# Reading a minibinder's interface with a histidine kinase

Let us begin with the surface the binder covered. It was a helical face of a histidine kinase from Alphaproteobacteria, where a patch of aliphatic and aromatic side chains lay beside a long run of acidic ones. The binder, a miniprotein of 77 residues, met this face with its first and third helices.

The target sequence: MIDWPRVTELREEVGAEDFEEVVEIFLEEVEEVISKLQDGDRSQLEQDLHFLKGSALNLGFDEFSELCLDGERKSAQGEADDVDVPAIITIFQTSKSAFLTGMSENF

The starting binder: SARELKRRLIRLVIRFVYFLPFLGIGHEPEEADEGHFDSFLEFVREEKGIDVTDPRRKEAIRRIFLVFLRRFRRRTQ

A model of the two together, with the target as the first chain:
Amino acid sequence: MIDWPRVTELREEVGAEDFEEVVEIFLEEVEEVISKLQDGDRSQLEQDLHFLKGSALNLGFDEFSELCLDGERKSAQGEADDVDVPAIITIFQTSKSAFLTGMSENF
Amino acid sequence: SARELKRRLIRLVIRFVYFLPFLGIGHEPEEADEGHFDSFLEFVREEKGIDVTDPRRKEAIRRIFLVFLRRFRRRTQ
Repeated sequence: MIDWPRVTELREEVGAEDFEEVVEIFLEEVEEVISKLQDGDRSQLEQDLHFLKGSALNLGFDEFSELCLDGERKSAQGEADDVDVPAIITIFQTSKSAFLTGMSENF
Repeated sequence: SARELKRRLIRLVIRFVYFLPFLGIGHEPEEADEGHFDSFLEFVREEKGIDVTDPRRKEAIRRIFLVFLRRFRRRTQ
């Protein structure tokens, strides 16, 4: 579910003193975009999914990021209406829950 | 507060690194990492009115910026 080696690498690279704050900010930014999609604003879907894909990889959300990549590709091909946004939101919520549980166990 | 400014700068680093490819900024492959950080500082000053002048703060945010830039580049390969 979560790529903990990648999360551990982030901690090593930014430093333990900044890690928790960096993680908090990543989640805030990702959740802001998720909330936009939940509210039905899909006017910038390609760039929003590109941001979600790249940002969430830093938190180890590999499955979520793959769905974002697939949706980004569809959006770039003029098929934004075919993107399964509800599935993307659902896998994000599952990934977030697993991440927060694992954060308390790993760090 | 110093913590609030640090959080704001980290947030802007994330936005700068992960939104820039769609805006065409910072996609030049031969541009040095120092040039990208200078572009980030200009962006923050011009768009948000934040002028990062304290050398210790500048170095701290530069370190984080380069971490995210390297991670972003690794994923685009």

None of these binders was made or assayed, so every structure and outcome is a prediction.

At the start, binder I10, I14, Y18 and F68 covered the hydrophobic patch formed by target V22, I25, F26 and F51. Basic side chains along helix 1 paired with the target's acids from D18 to E32, while arginines on helix 3 reached target E9, E13 and D18. We will compare each mutant with the current lead, meaning the best design up to that point, beginning with this one.

## 1. F22Y

F22Y, on helix 1, was predicted to be neutral. The phenylalanine rested against target E46, Q47 and H50. Tyrosine kept those contacts and added hydrogen bonds to target H50 and E72. A polar group gives up bonds to water when it bonds to a partner, which may be why the additions brought no net gain. The starting design remained the current lead.

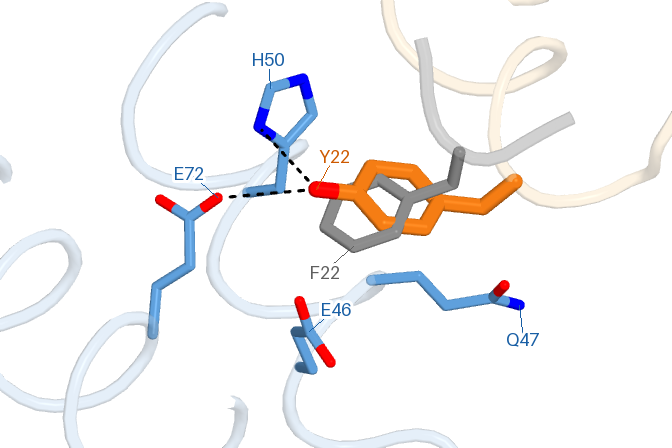
F22Y beside target E46, Q47, H50 and E72, with the old side chain in gray, the new one in orange and target residues in blue. Only one of the repeated predictions is pictured each time, with dashes for its possible hydrogen bonds; the description keeps to bonds found in a majority of the models.

## 2. I14Y

I14Y was predicted to weaken binding. This helix 1 isoleucine sat among target I25, F26 and F51. Tyrosine traded I25 for target E29 and S55, hydrogen bonding to the serine. Meanwhile binder Y18 left target F26, and binder R63 lost its links to target V14 and D18. The larger, more polar ring may have unsettled the surrounding fit, and it was dropped.

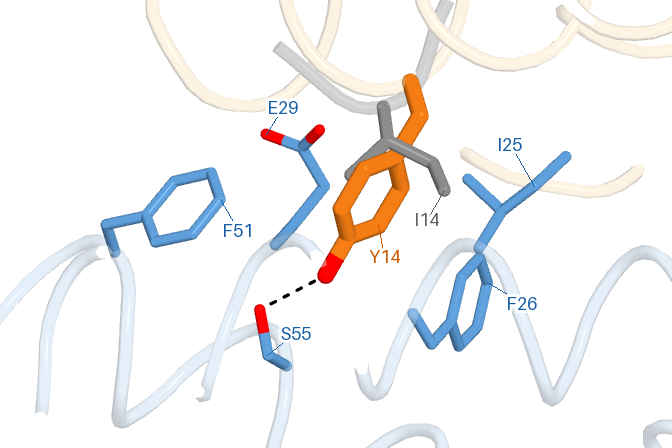
I14Y among target I25, F26, E29, F51 and S55.

## 3. I10V

I10V was predicted to be tolerated, without displacing the current lead. One turn earlier on helix 1, isoleucine touched both V22 and I25 of the target, whereas valine, a carbon shorter, reached only I25. The contact with V22 was apparently dispensable.

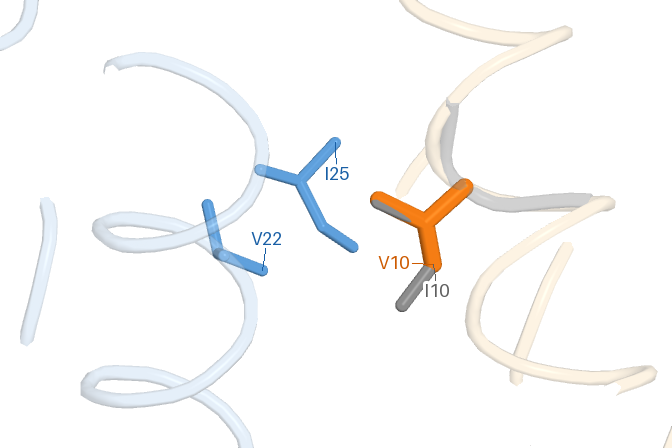
I10V next to target V22 and I25.

## 4. R7K/R63N/R71Y

With R7K/R63N/R71Y, the modelled interface deteriorated. On helix 1, lysine stayed against target I25 but made none of the arginine's salt bridges to target E21, E24 and E28. On helix 3, R63 had bonded to the target backbone at E13 and V14 and paired with D18, while asparagine found no lasting partner.

Binder Y71 still met target L10 and N58, but gave up the salt bridge to target E13 and the bond to the backbone of target R6. Losing so much charge pairing on an acidic surface probably mattered, though no single mutation could be blamed. None was kept.

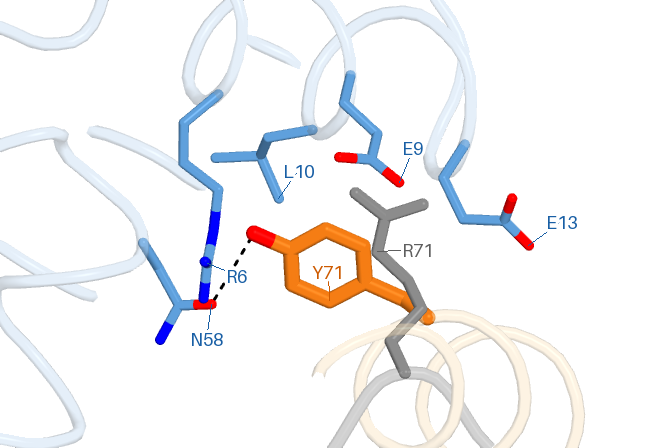
R71Y near target R6, E9, L10, E13 and N58, with the old binder laid onto the new pose.

## 5. R3V

R3V was predicted to be neutral and was not adopted. Near the beginning of helix 1, arginine formed a salt bridge with target E21, which valine only grazed. Ion pairs at the rim of an interface are often screened by water, and this one seemed to contribute little.

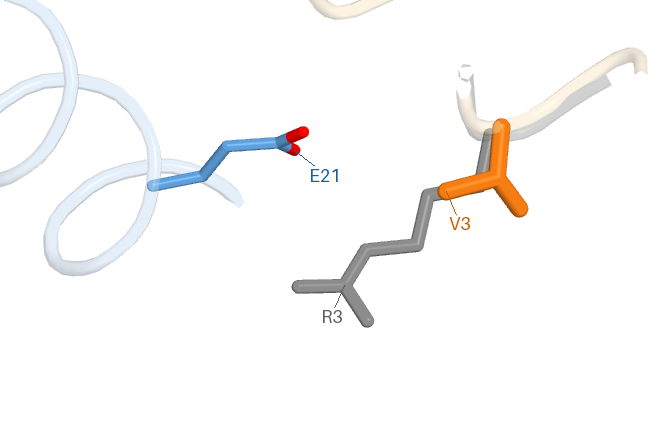
R3V opposite target E21.

## 6. R7M

The modelled interface fared about the same with R7M. Methionine preserved the packing against target E21 and I25 while losing the salt bridges to E21, E24 and E28. Elsewhere, binder F68 picked up target V14. Despite its many acidic partners, the charge at binder position 7 appeared optional. The current lead stood.

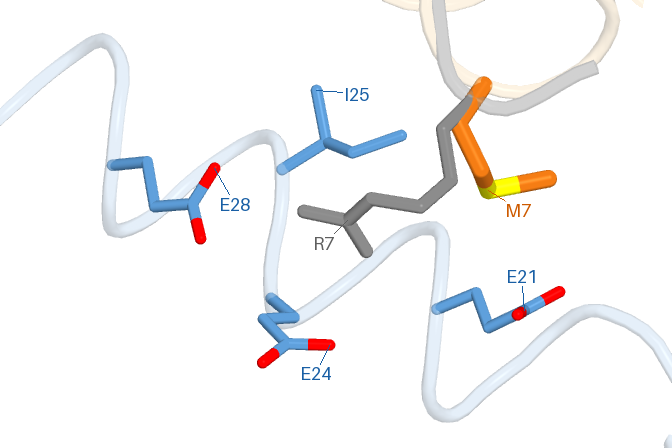
R7M with target E21, E24, I25 and E28.

## 7. R7N

R7N was also predicted to be tolerated, and was likewise left behind. The short, polar asparagine retained only the contact with target I25, and binder F68 again reached target V14. Since two unlike replacements cost nothing evident here, suspicion for the fourth mutant's result shifted toward its helix 3 mutations.

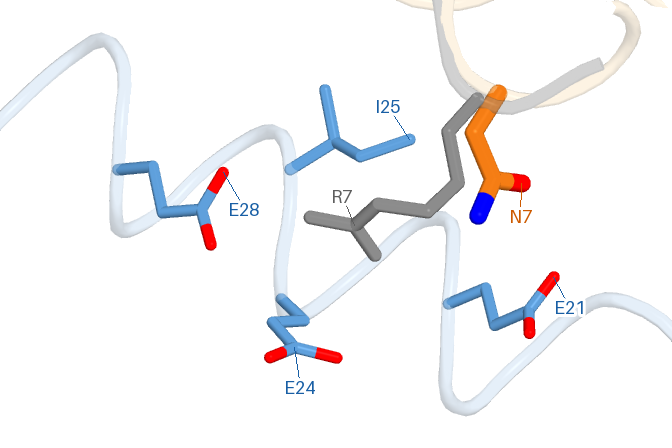
R7N facing target E21, E24, I25 and E28.

## 8. R15W/F19E/R63F

R15W/F19E/R63F was predicted to impair binding. On helix 1, W15 exchanged salt bridges with target E29 and E32 for a hydrogen bond to E29 and added contact with target F51. Binder E19 engaged target Q47, where phenylalanine had leaned on F51. On helix 3, F63 held none of the arginine's bonds.

The mutations could not be separated, but this was another rejected mutant lacking R63. It also made the binder more negative against an acidic partner.

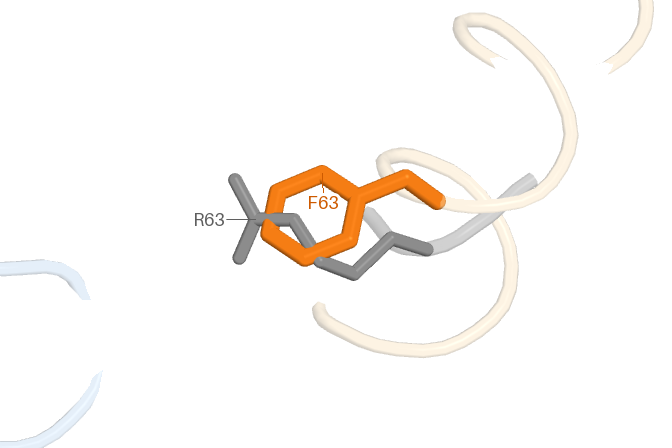
R63F, with the old binder laid onto the new pose and no target residue near enough to draw.

## 9. I14L/R15M/F72Y

Together, I14L/R15M/F72Y were predicted to be neutral. Leucine stayed on target F26 and F51 while shifting from I25 to E29. Methionine lost the salt bridges to target E29 and E32 and hardly met the surface. On helix 3, tyrosine turned a glancing contact with target H50 into packing and a hydrogen bond. Leucine plausibly preserved the aliphatic fit, although gains and losses may have cancelled. The current lead was unchanged.

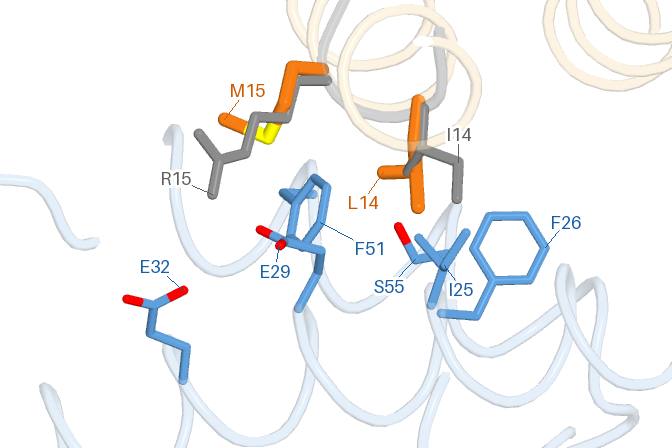
I14L and R15M near target I25, F26, E29, E32, F51 and S55.

## 10. R15K

R15K was predicted to leave binding much as it was. Lysine kept the salt bridge to target E29, though not the packing against it or the bridge to E32, and binder R63 gained a pairing with target E17. The reach to E32 seemed unnecessary, but with no improvement the arginine stayed.

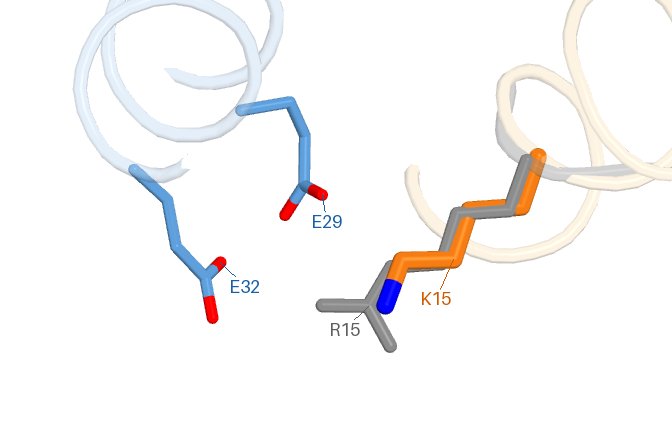
R15K alongside target E29 and E32.

## 11. F72M

F72M was predicted to strengthen binding, and this mutant became the current lead. The helix 3 phenylalanine had only brushed target H50, and methionine had no persistent target contact, so local contacts did not explain the gain. Elsewhere, binder F68 reached target V14 and binder R74 paired with target E13. Perhaps the flexible side chain let the helix settle, although each of those contacts had appeared before without an overall benefit.

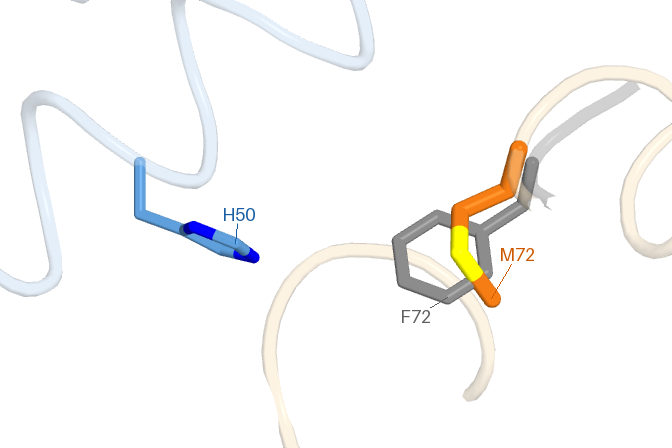
F72M near target H50.

## 12. F22Y

F22Y, now on the lead carrying M72, was again predicted to be neutral. Tyrosine stayed against target Q47 and H50, and replaced packing on target E46 with a hydrogen bond. In neither background did extra hydrogen bonding pay, so phenylalanine was retained.

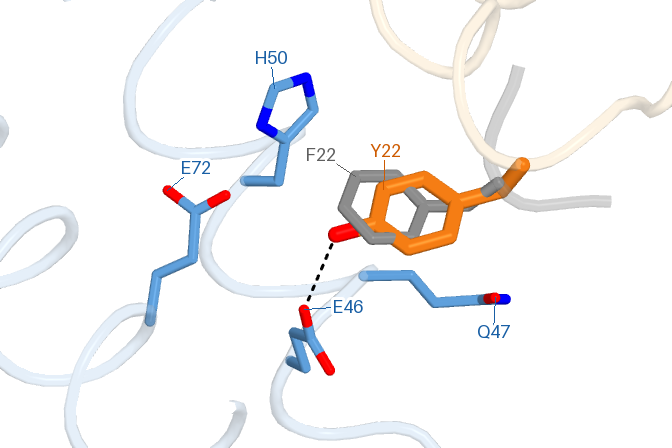
F22Y with target E46, Q47, H50 and E72.

## 13. V67K

V67K was predicted to be deleterious. In the current lead, this helix 3 valine nestled against target E13 and V14. Lysine scarcely reached E13, and binder R63 lost its hydrogen bonds to the backbone of both residues. You might have expected a positive charge to suit this target, but the spot seemed to need compact nonpolar packing that supported the nearby arginine. Valine stayed.

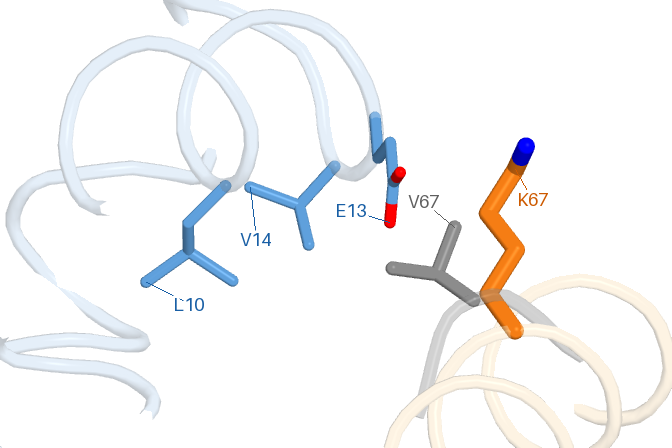
V67K beside target L10, E13 and V14.

## 14. R3N

R3N was predicted to be tolerated, leaving the current lead in place. The salt bridge to target E21 gave way to a marginal contact, just as it had with valine. That reinforced the view that binder position 3 carried little of the interface.

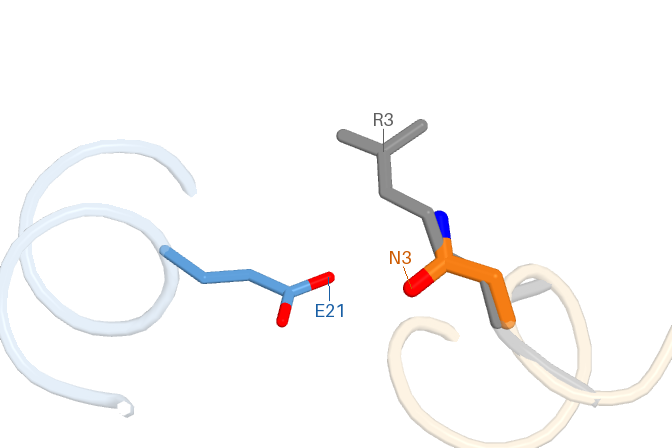
R3N opposite target E21.

## 15. I14E

I14E was predicted to be severely damaging and was discarded. Glutamate left target I25, lay against F26, E29 and F51, and hydrogen bonded to target S55. Binder Y18 and F68 lost contact with target F26 and V14, respectively. The likely cost was burying a carboxylate between aromatic rings and beside another acid, which a hydrogen bond could hardly repay.

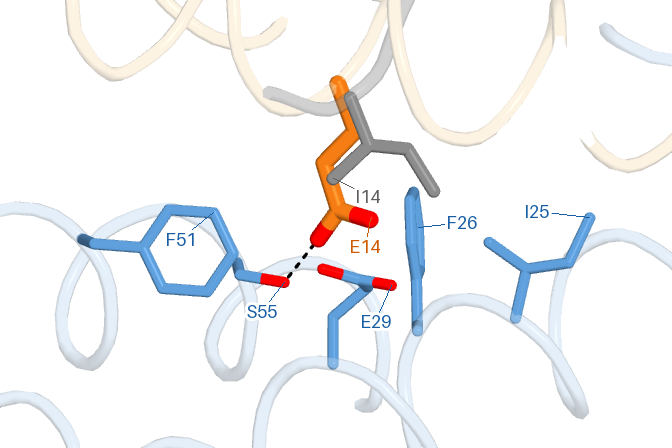
I14E among target I25, F26, E29, F51 and S55.

## 16. F19S

With F19S, the modelled interface improved. The helix 1 phenylalanine had covered target Q47 and F51, whereas serine only skimmed F51. Binder R15 and Y18 gained packing on target E29 and S55, respectively, while binder F22 slipped off target E46 and Q47.

The contacts gave no clear reason for the gain, though removing a bulky ring may have let the helix sit more comfortably. S19 joined M72 in the current lead.

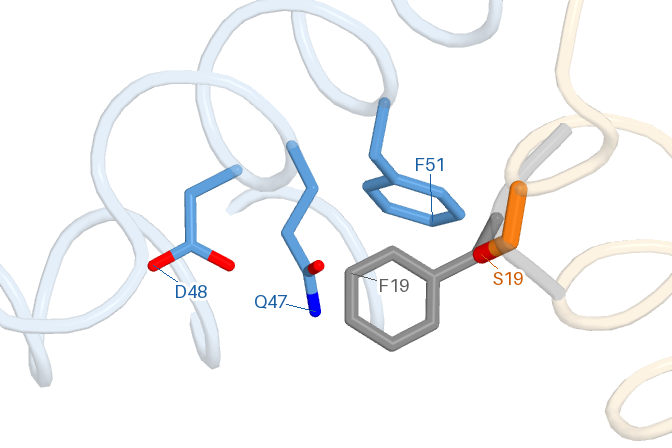
F19S next to target Q47, D48 and F51.

## 17. Y18S/P21F/R75L

Y18S/P21F/R75L was predicted to improve binding greatly. Binder Y18 had spanned target F26, F51, G54 and S55 and bonded to N58. Serine kept contact with F51 and made a backbone hydrogen bond with target H50. Binder F21 only grazed H50, but it replaced a noncontacting proline, a residue that can distort a helix. Next door, binder F22 regained target E46 and Q47.

On helix 3, R75 had touched target L57 while holding its positive charge near target R6. Leucine removed that likely repulsion and lay against target R6, L57 and N58. Charge relief and a reseated helix 1 were both plausible contributors, but no mutant separated them. All three mutations were carried forward.

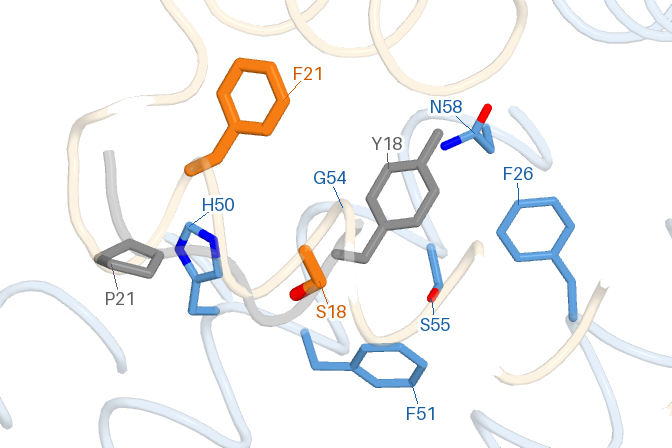
Y18S and P21F with target F26, H50, F51, G54, S55 and N58.

## 18. R7P/R11E/S18E

R7P/R11E/S18E was predicted to weaken binding and was not kept. Proline retained contact with target E21, lost the arginine's salt bridges and may have strained helix 1. Binder R11 had paired with target E28 and E29, but glutamate instead brought a like charge close to E29.

Binder E18 still touched target F51 but lacked the bond to H50, and binder I14 and R15 both came away from F51. Repulsion and backbone strain could each have contributed, in unknown proportions.

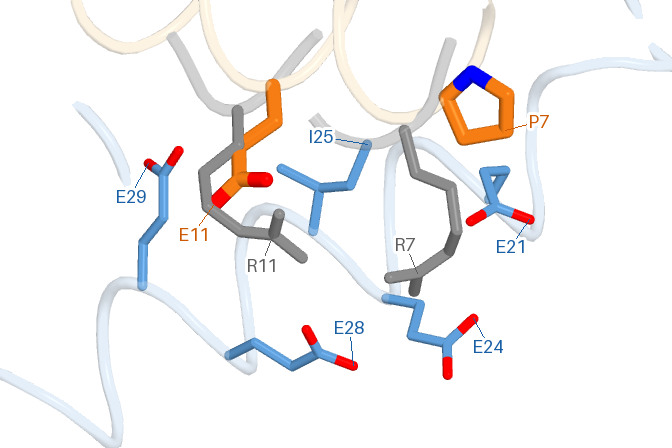
R7P and R11E facing target E21, E24, I25, E28 and E29.

## The resulting design and the target's preferences

The best design overall was mutant 17, which carried Y18S/F19S/P21F/F72M/R75L relative to the start. It was predicted to bind far better than the starting binder, and its interface was modelled with confidence.

Its sequence: SARELKRRLIRLVIRFVSSLFFLGIGHEPEEADEGHFDSFLEFVREEKGIDVTDPRRKEAIRRIFLVFLRRMRRLTQ

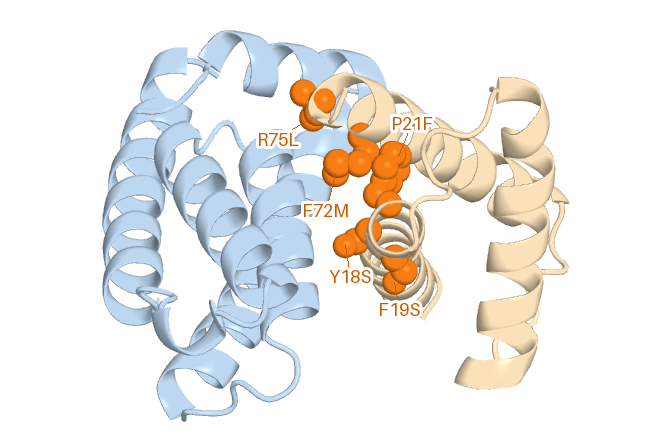
The whole final complex, with the target in pale blue, the binder in pale orange and side chains that differ from the start as orange spheres.

So what did this target want from a binder? At the hydrophobic center, the predictions favored an aliphatic side chain at binder position 14 against target F26 and F51, with binder I10 and F68 covering the neighboring patch and an aromatic ring at position 22 over target H50. On helix 3, they favored compact, nonpolar V67 and methionine over phenylalanine at position 72.

Toward the target's acids, they favored keeping binder R11, R63 and R71, although these were only replaced in combinations. The charges at binder positions 3, 7 and 15 looked more negotiable. Serine was preferred to phenylalanine at binder position 19, and S18, F21 and L75 were favored as a set.

The predictions argued against an acid or a bulky polar ring at binder position 14 and against lysine at 67. More tentatively, they argued against proline within helix 1 and against like charges facing target R6 or E29.